The target is a glycosyltransferase family 2 protein from Phocaeicola coprocola.

Target sequence: MKLSIIVPMCNSEKYIRTCLDSLVKQDLCIDDYEIIIINYGSSDNSEEIVKEYMKQYPQILLYSQENGGQSKARNKGISLARGQYVCLVHSPYN

Starting nanobody, numbered sequentially along the chain: QVQLQESGGGLVQAGGSLRLSCAASGSNISDYYVGWYRQAPGKQREFVAISDDKMPYYAGSVKGRFTISRDNAKNTVYLQMNSLEPEDTAVYYCNVRNPGSNYWGQGTQVTVSA

All structures and binding outcomes were computed, not measured.

The D52->S variant's predicted affinity for the target decreased. D52, in CDR2, had grazed the target's K51, and with serine the complex could not be placed reliably. Removing a negative charge beside that lysine may have been the cost.

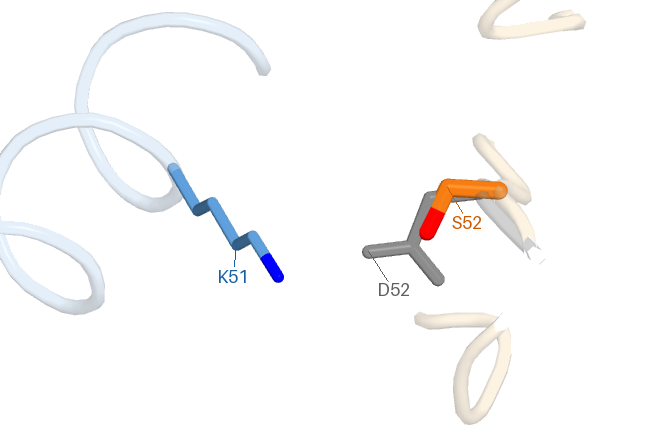
D52->S overlaid on the reference pose near target K51, with the old side chain gray, the new one orange and target residues blue. In every panel, a dashed line is a polar contact in that particular model; the text follows the consensus of the predictions, so the two can differ.

The modelled interaction of the Y33->F + Y57->F + G100->E variant lost strength against the reference. Binder Y33 (CDR1) and Y57 (CDR2) had rested against target M54 and K55, while the backbone of G100 (CDR3) hydrogen-bonded to target R82. No dependable pose emerged, and the lost hydroxyls could not be judged apart from the added acid.

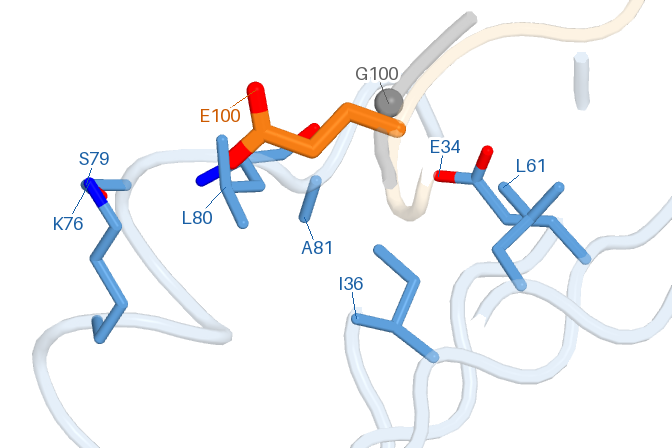
G100->E overlaid on the reference pose near target E34, L61 and L80.

In complex with the target, the P99->V variant was predicted to bind less favorably than the reference. Valine kept this CDR3 position's contacts with target L62 and Y63 and added L80. However, binder R97 lost its packing against target M54 and its hydrogen bond to the backbone of target Y57, which may have outweighed the gain in this setting.

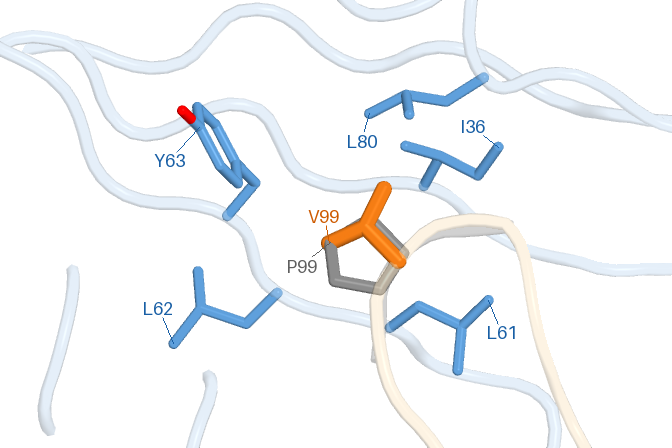
P99->V among target I36, L61, L62, Y63 and L80.

Following K54->R + N98->R + S101->G, predicted affinity increased, and this variant became the reference. In CDR2, R54 remained near the like-charged target K51 but gained a salt bridge with target E47. In CDR3, R98 only brushed the target, and G101 gave up the serine's faint contacts.

Elsewhere, binder Y33 gained a hydrogen bond to the backbone of target L62, and P99 traded target L62 for I36 and L61. R97 lost the same contacts as in the previous variant, so that loss alone did not decide the outcome. None of the three mutations could be credited individually.

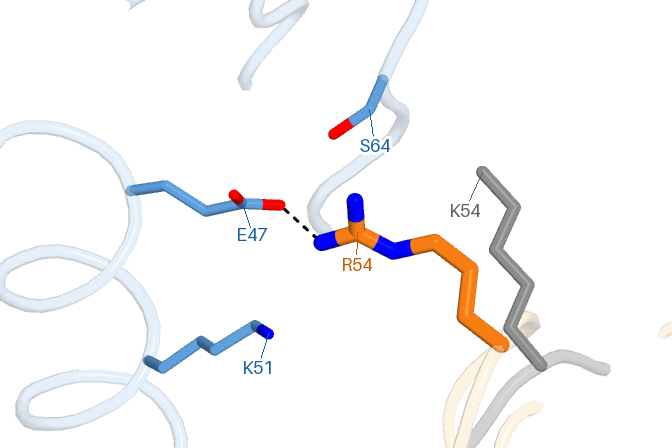
K54->R near target E47 and K51, with the old binder overlaid on the new pose.

The P99->E variant's predicted affinity fell sharply. Proline had sat against target I36, L61, Y63 and L80, and glutamate yielded no credible complex. A charge is costly to bury, and this largely hydrophobic patch probably could not compensate.

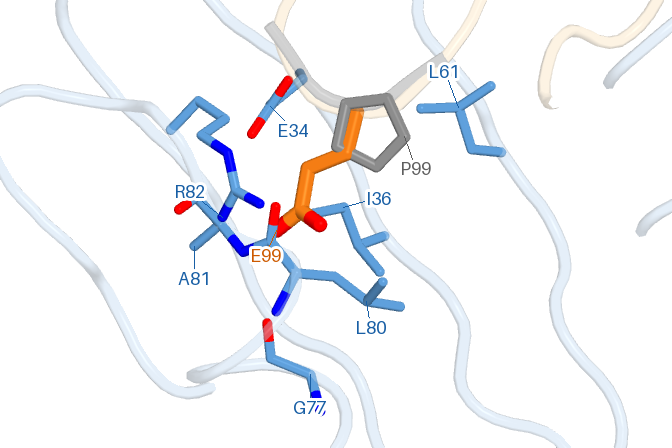
P99->E overlaid on the reference pose near target I36, L61 and L80.

The modelled interaction of the G100->S variant was far weaker than the reference's. The glycine backbone had been hydrogen-bonded to target E34, and serine left the pose uncertain. The loop may need glycine's small size or its unusual backbone freedom here.

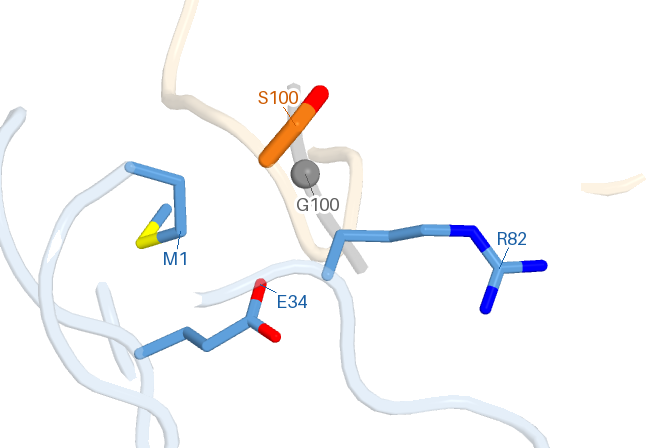
G100->S overlaid on the reference pose near target E34 and R82.

The R97->V variant was predicted to bind far less favorably, with no reliable pose. This CDR3 arginine had hydrogen-bonded to the backbone of target M54 and P58 while lying against P58 and L61. Valine has neither the reach nor the side-chain donors to do the same.

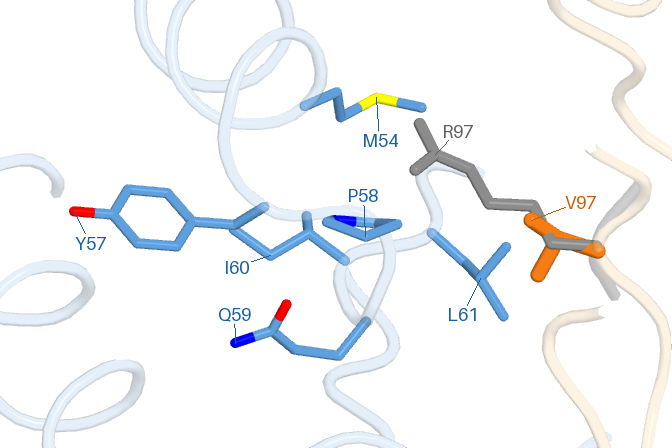
R97->V overlaid on the reference pose near target M54, P58 and L61.

Following D53->G + R54->K + G101->S, predicted affinity decreased. Binder positions 53 and 101 made no lasting contact before or after, while lysine at 54 lost the salt bridge to target E47. That was the most visible cost, although the other mutations may have altered the loops.

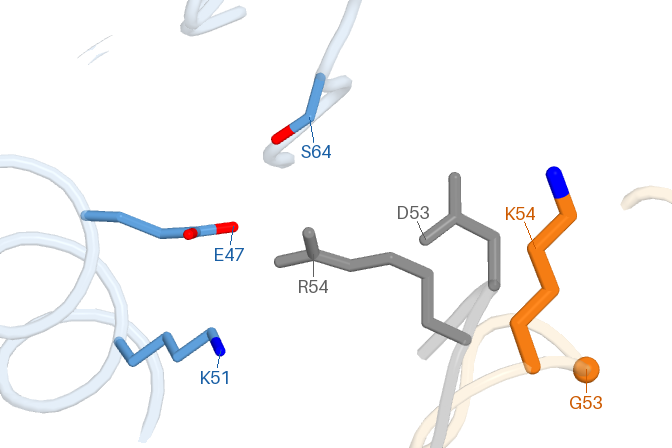
R54->K and D53->G, with target E47, K51 and S64.

The R97->M variant's predicted affinity dropped steeply, and its pose was unresolved. Methionine is long enough to imitate arginine's packing against target P58 and L61, but cannot donate its hydrogen bonds to the target backbone. Length and hydrophobicity alone apparently did not suffice.

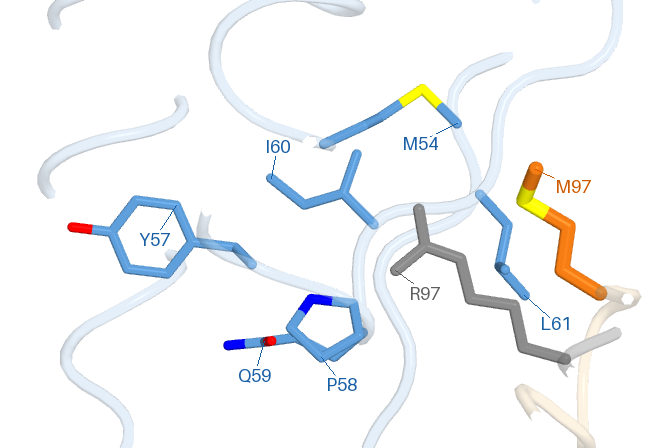
R97->M overlaid on the reference pose near target M54, P58 and L61.

The modelled interaction of the P99->V variant, now on the background carrying R54, R98 and G101, gained strength, making it the new reference. Valine kept proline's contacts with target I36, L61, Y63 and L80 and added I38 and L62. The pose shifted, bringing binder Y33 against target K51, and binder I50 and R97 against target M54. The hydrogen bonds from Y33 to target L62 and from G100 to target E34 were lost.

Broader hydrophobic packing plausibly paid for those bonds. The same mutation had hurt the starting design, so its value evidently depended on the surrounding residues.

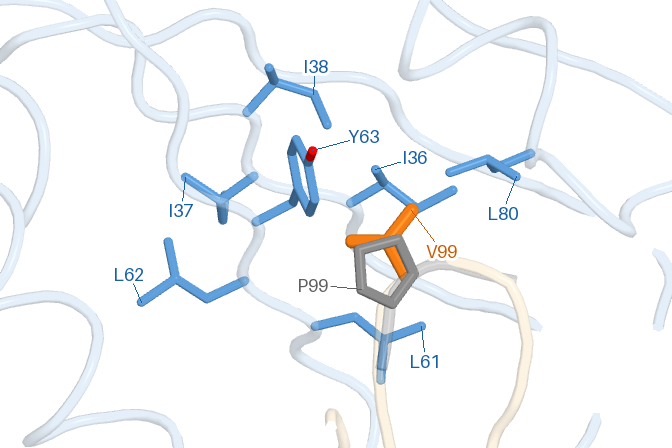
P99->V among target I36, I38, L61, L62, Y63 and L80, with the old binder overlaid on the new pose.

The Y57->M + R97->N + V99->K variant was computed to bind far less favorably and found no trustworthy pose. It replaced the ring against target K55, shortened the side chain that bonded to the backbone of target M54, P58 and I60, and put a charge at the hydrophobic patch. Any of these could have contributed.

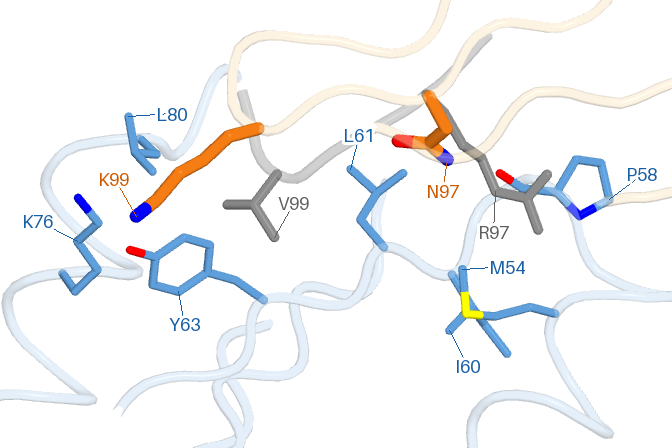
R97->N and V99->K overlaid on the reference pose near target M54, P58, L61 and Y63.

Following Y57->W + V99->K + G100->I, predicted affinity fell heavily, again without a reliable pose. Although R97 was retained, lysine replaced the valine at the hydrophobic patch. Bulkier residues also replaced the tyrosine against target K55 and the glycine skimming target L80 and R82, so the blame could not be assigned.

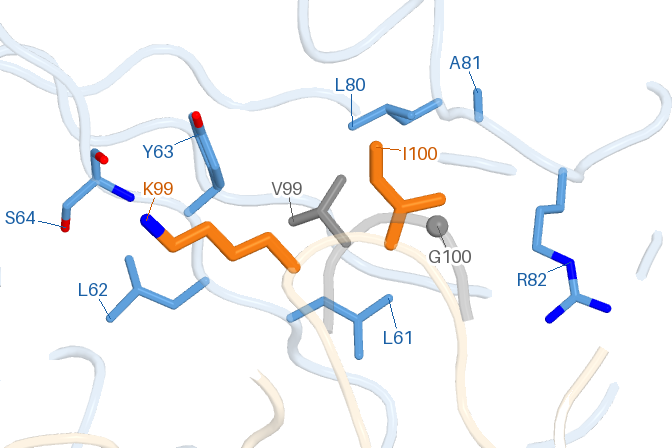
V99->K and G100->I overlaid on the reference pose near target L61, Y63, L80 and R82.

The D53->G variant's predicted affinity was maintained, and the reference stayed unchanged. Neither residue at this CDR2 position engaged the target. This suggested that the earlier loss with D53->G + R54->K + G101->S came from the other mutations, though the background had since changed.

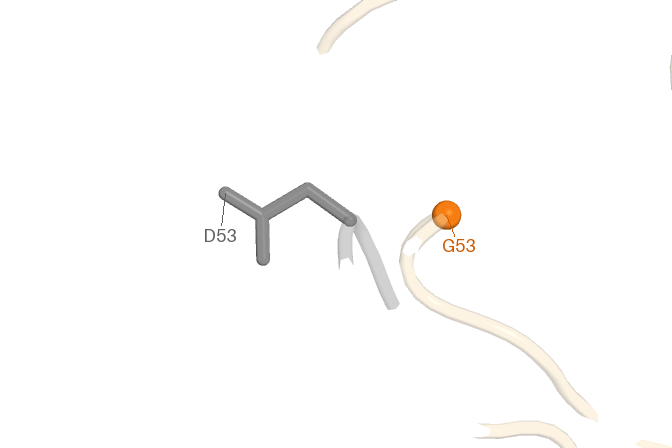
D53->G, with no target residue close enough to draw.

The modelled interaction of the S30->K variant kept about the strength of the reference, and the mutation was not retained. This CDR1 position had no persistent target contact with either side chain. Binder Y33 lost touch with target K51, and binder I50 with target M54, at no clear cost.

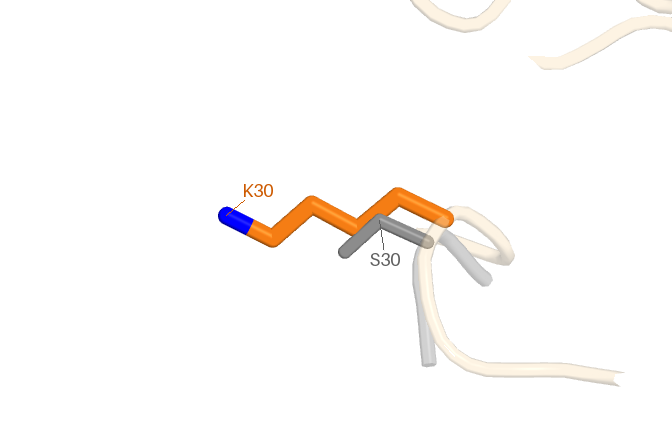
S30->K, with no target residue close enough to draw.

The Y103->D variant was predicted to bind far less favorably than the reference. Neither residue at this CDR3 position held a contact with the target, and the Y33 and I50 contacts that disappeared were those lost harmlessly with S30->K. The contacts therefore did not explain the result, although the tyrosine may support the loop's shape.

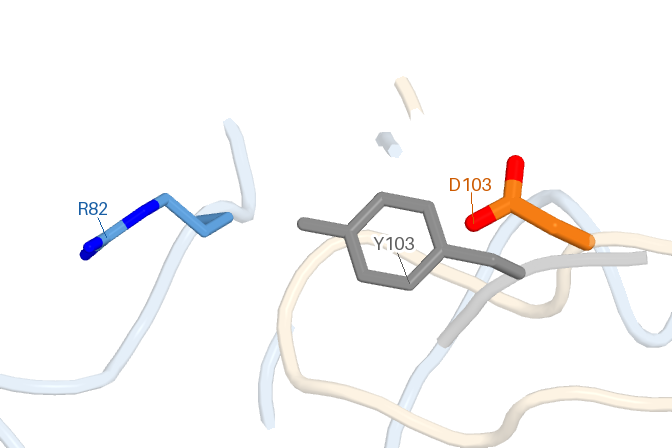
Y103->D, with target R82.

Following P56->A, predicted affinity increased, and this variant became the reference. Neither proline nor alanine at this CDR2 position engaged the target, and binder I50 lost its contact with target M54. The contacts gave no reason for the gain; relaxing the backbone beside binder Y57 is one possibility.

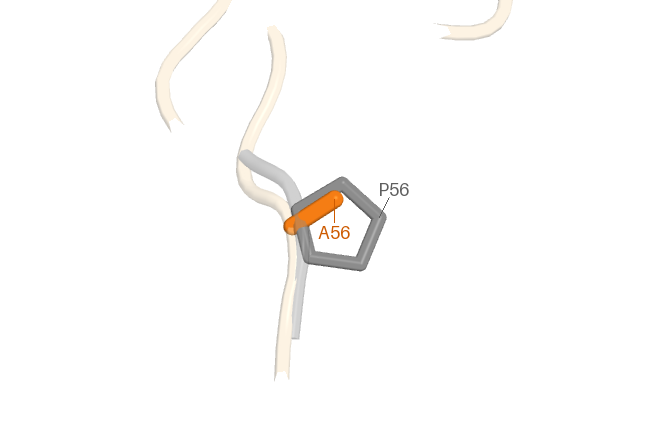
P56->A, with no target residue close enough to draw.

The R98->Q + V99->P + N102->H variant's predicted affinity decreased greatly. Q98, like the arginine, made only glancing contacts, and proline kept just Y63 and L80 of valine's target partners. Binder N102 had hydrogen-bonded to the backbone of target P58 and touched L61, whereas histidine bonded to the backbone of target I30 and lay against I30, P58 and Q59.

Binder Y57 moved from target K55 to K51. R97 swapped its backbone bond from target P58 to target Y57 and lost L61. Together, the mutations seem to have loosened CDR3's hold around target L61.

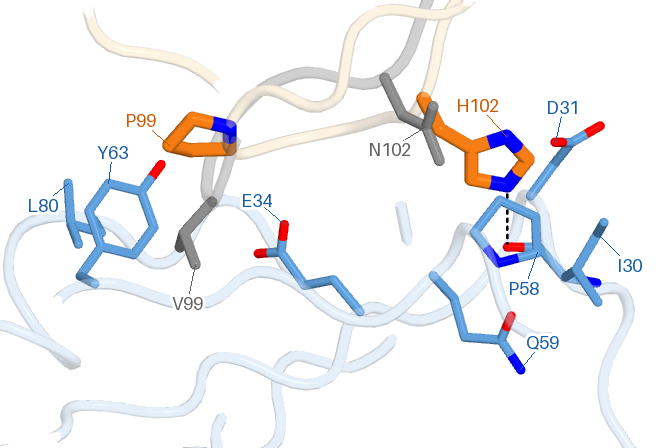
V99->P and N102->H near target I30, P58, Y63 and L80, with the old binder overlaid on the new pose.

The modelled interaction of the Y33->V variant was about as strong as the reference's, and the mutation was not retained. Tyrosine had touched target K51, M54 and L62. Valine kept only M54, which binder I50 also regained, suggesting that the ring was dispensable while M54 stayed covered.

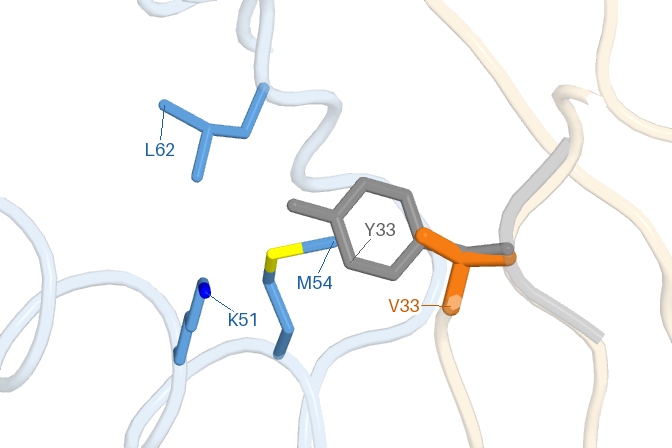
Y33->V near target K51, M54 and L62.

The best design overall carried K54->R + P56->A + N98->R + P99->V + S101->G. It had a confidently modelled interface and was predicted to bind far better than the starting nanobody.

Final sequence: QVQLQESGGGLVQAGGSLRLSCAASGSNISDYYVGWYRQAPGKQREFVAISDDRMAYYAGSVKGRFTISRDNAKNTVYLQMNSLEPEDTAVYYCNVRRVGGNYWGQGTQVTVSA

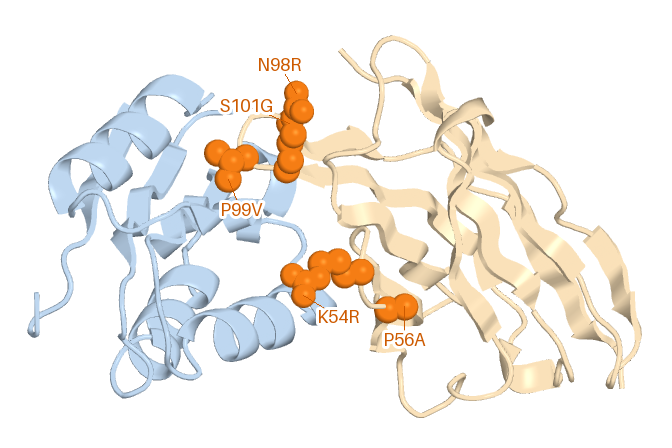
The final complex, with the target pale blue, the binder pale orange and the side chains that differ from the start as orange spheres.

The predictions favored an interface built around CDR3. Position 97 called for arginine, which hydrogen-bonded to the backbone of target M54, P58 and I60 while lying against L61. Position 99 needed a compact nonpolar residue against target I36, L61, L62, Y63 and L80, with valine beating proline only once R54, R98 and G101 were present. Binder N102 added a hydrogen bond to the backbone of target P58, and framework W104 rested against that proline.

Along the neighboring target helix, the models favored an acidic binder D52, which formed a salt bridge with target K51 in the final complex, and a side chain with nonpolar surface at binder 33 to cover target M54. Aromatic binder F47 and Y57 lay against target K55, and framework Y37 hydrogen-bonded to the backbone of target M54 and K55. Arginine at binder 54 belonged to the better designs, though its bridge to target E47 was not among the final contacts, and alanine was preferred to proline at binder 56.

The predictions argued against replacing R97, placing a charge at 99, enlarging G100 or exchanging Y103 for an acid, while binder positions 30 and 53 tolerated the changes tried.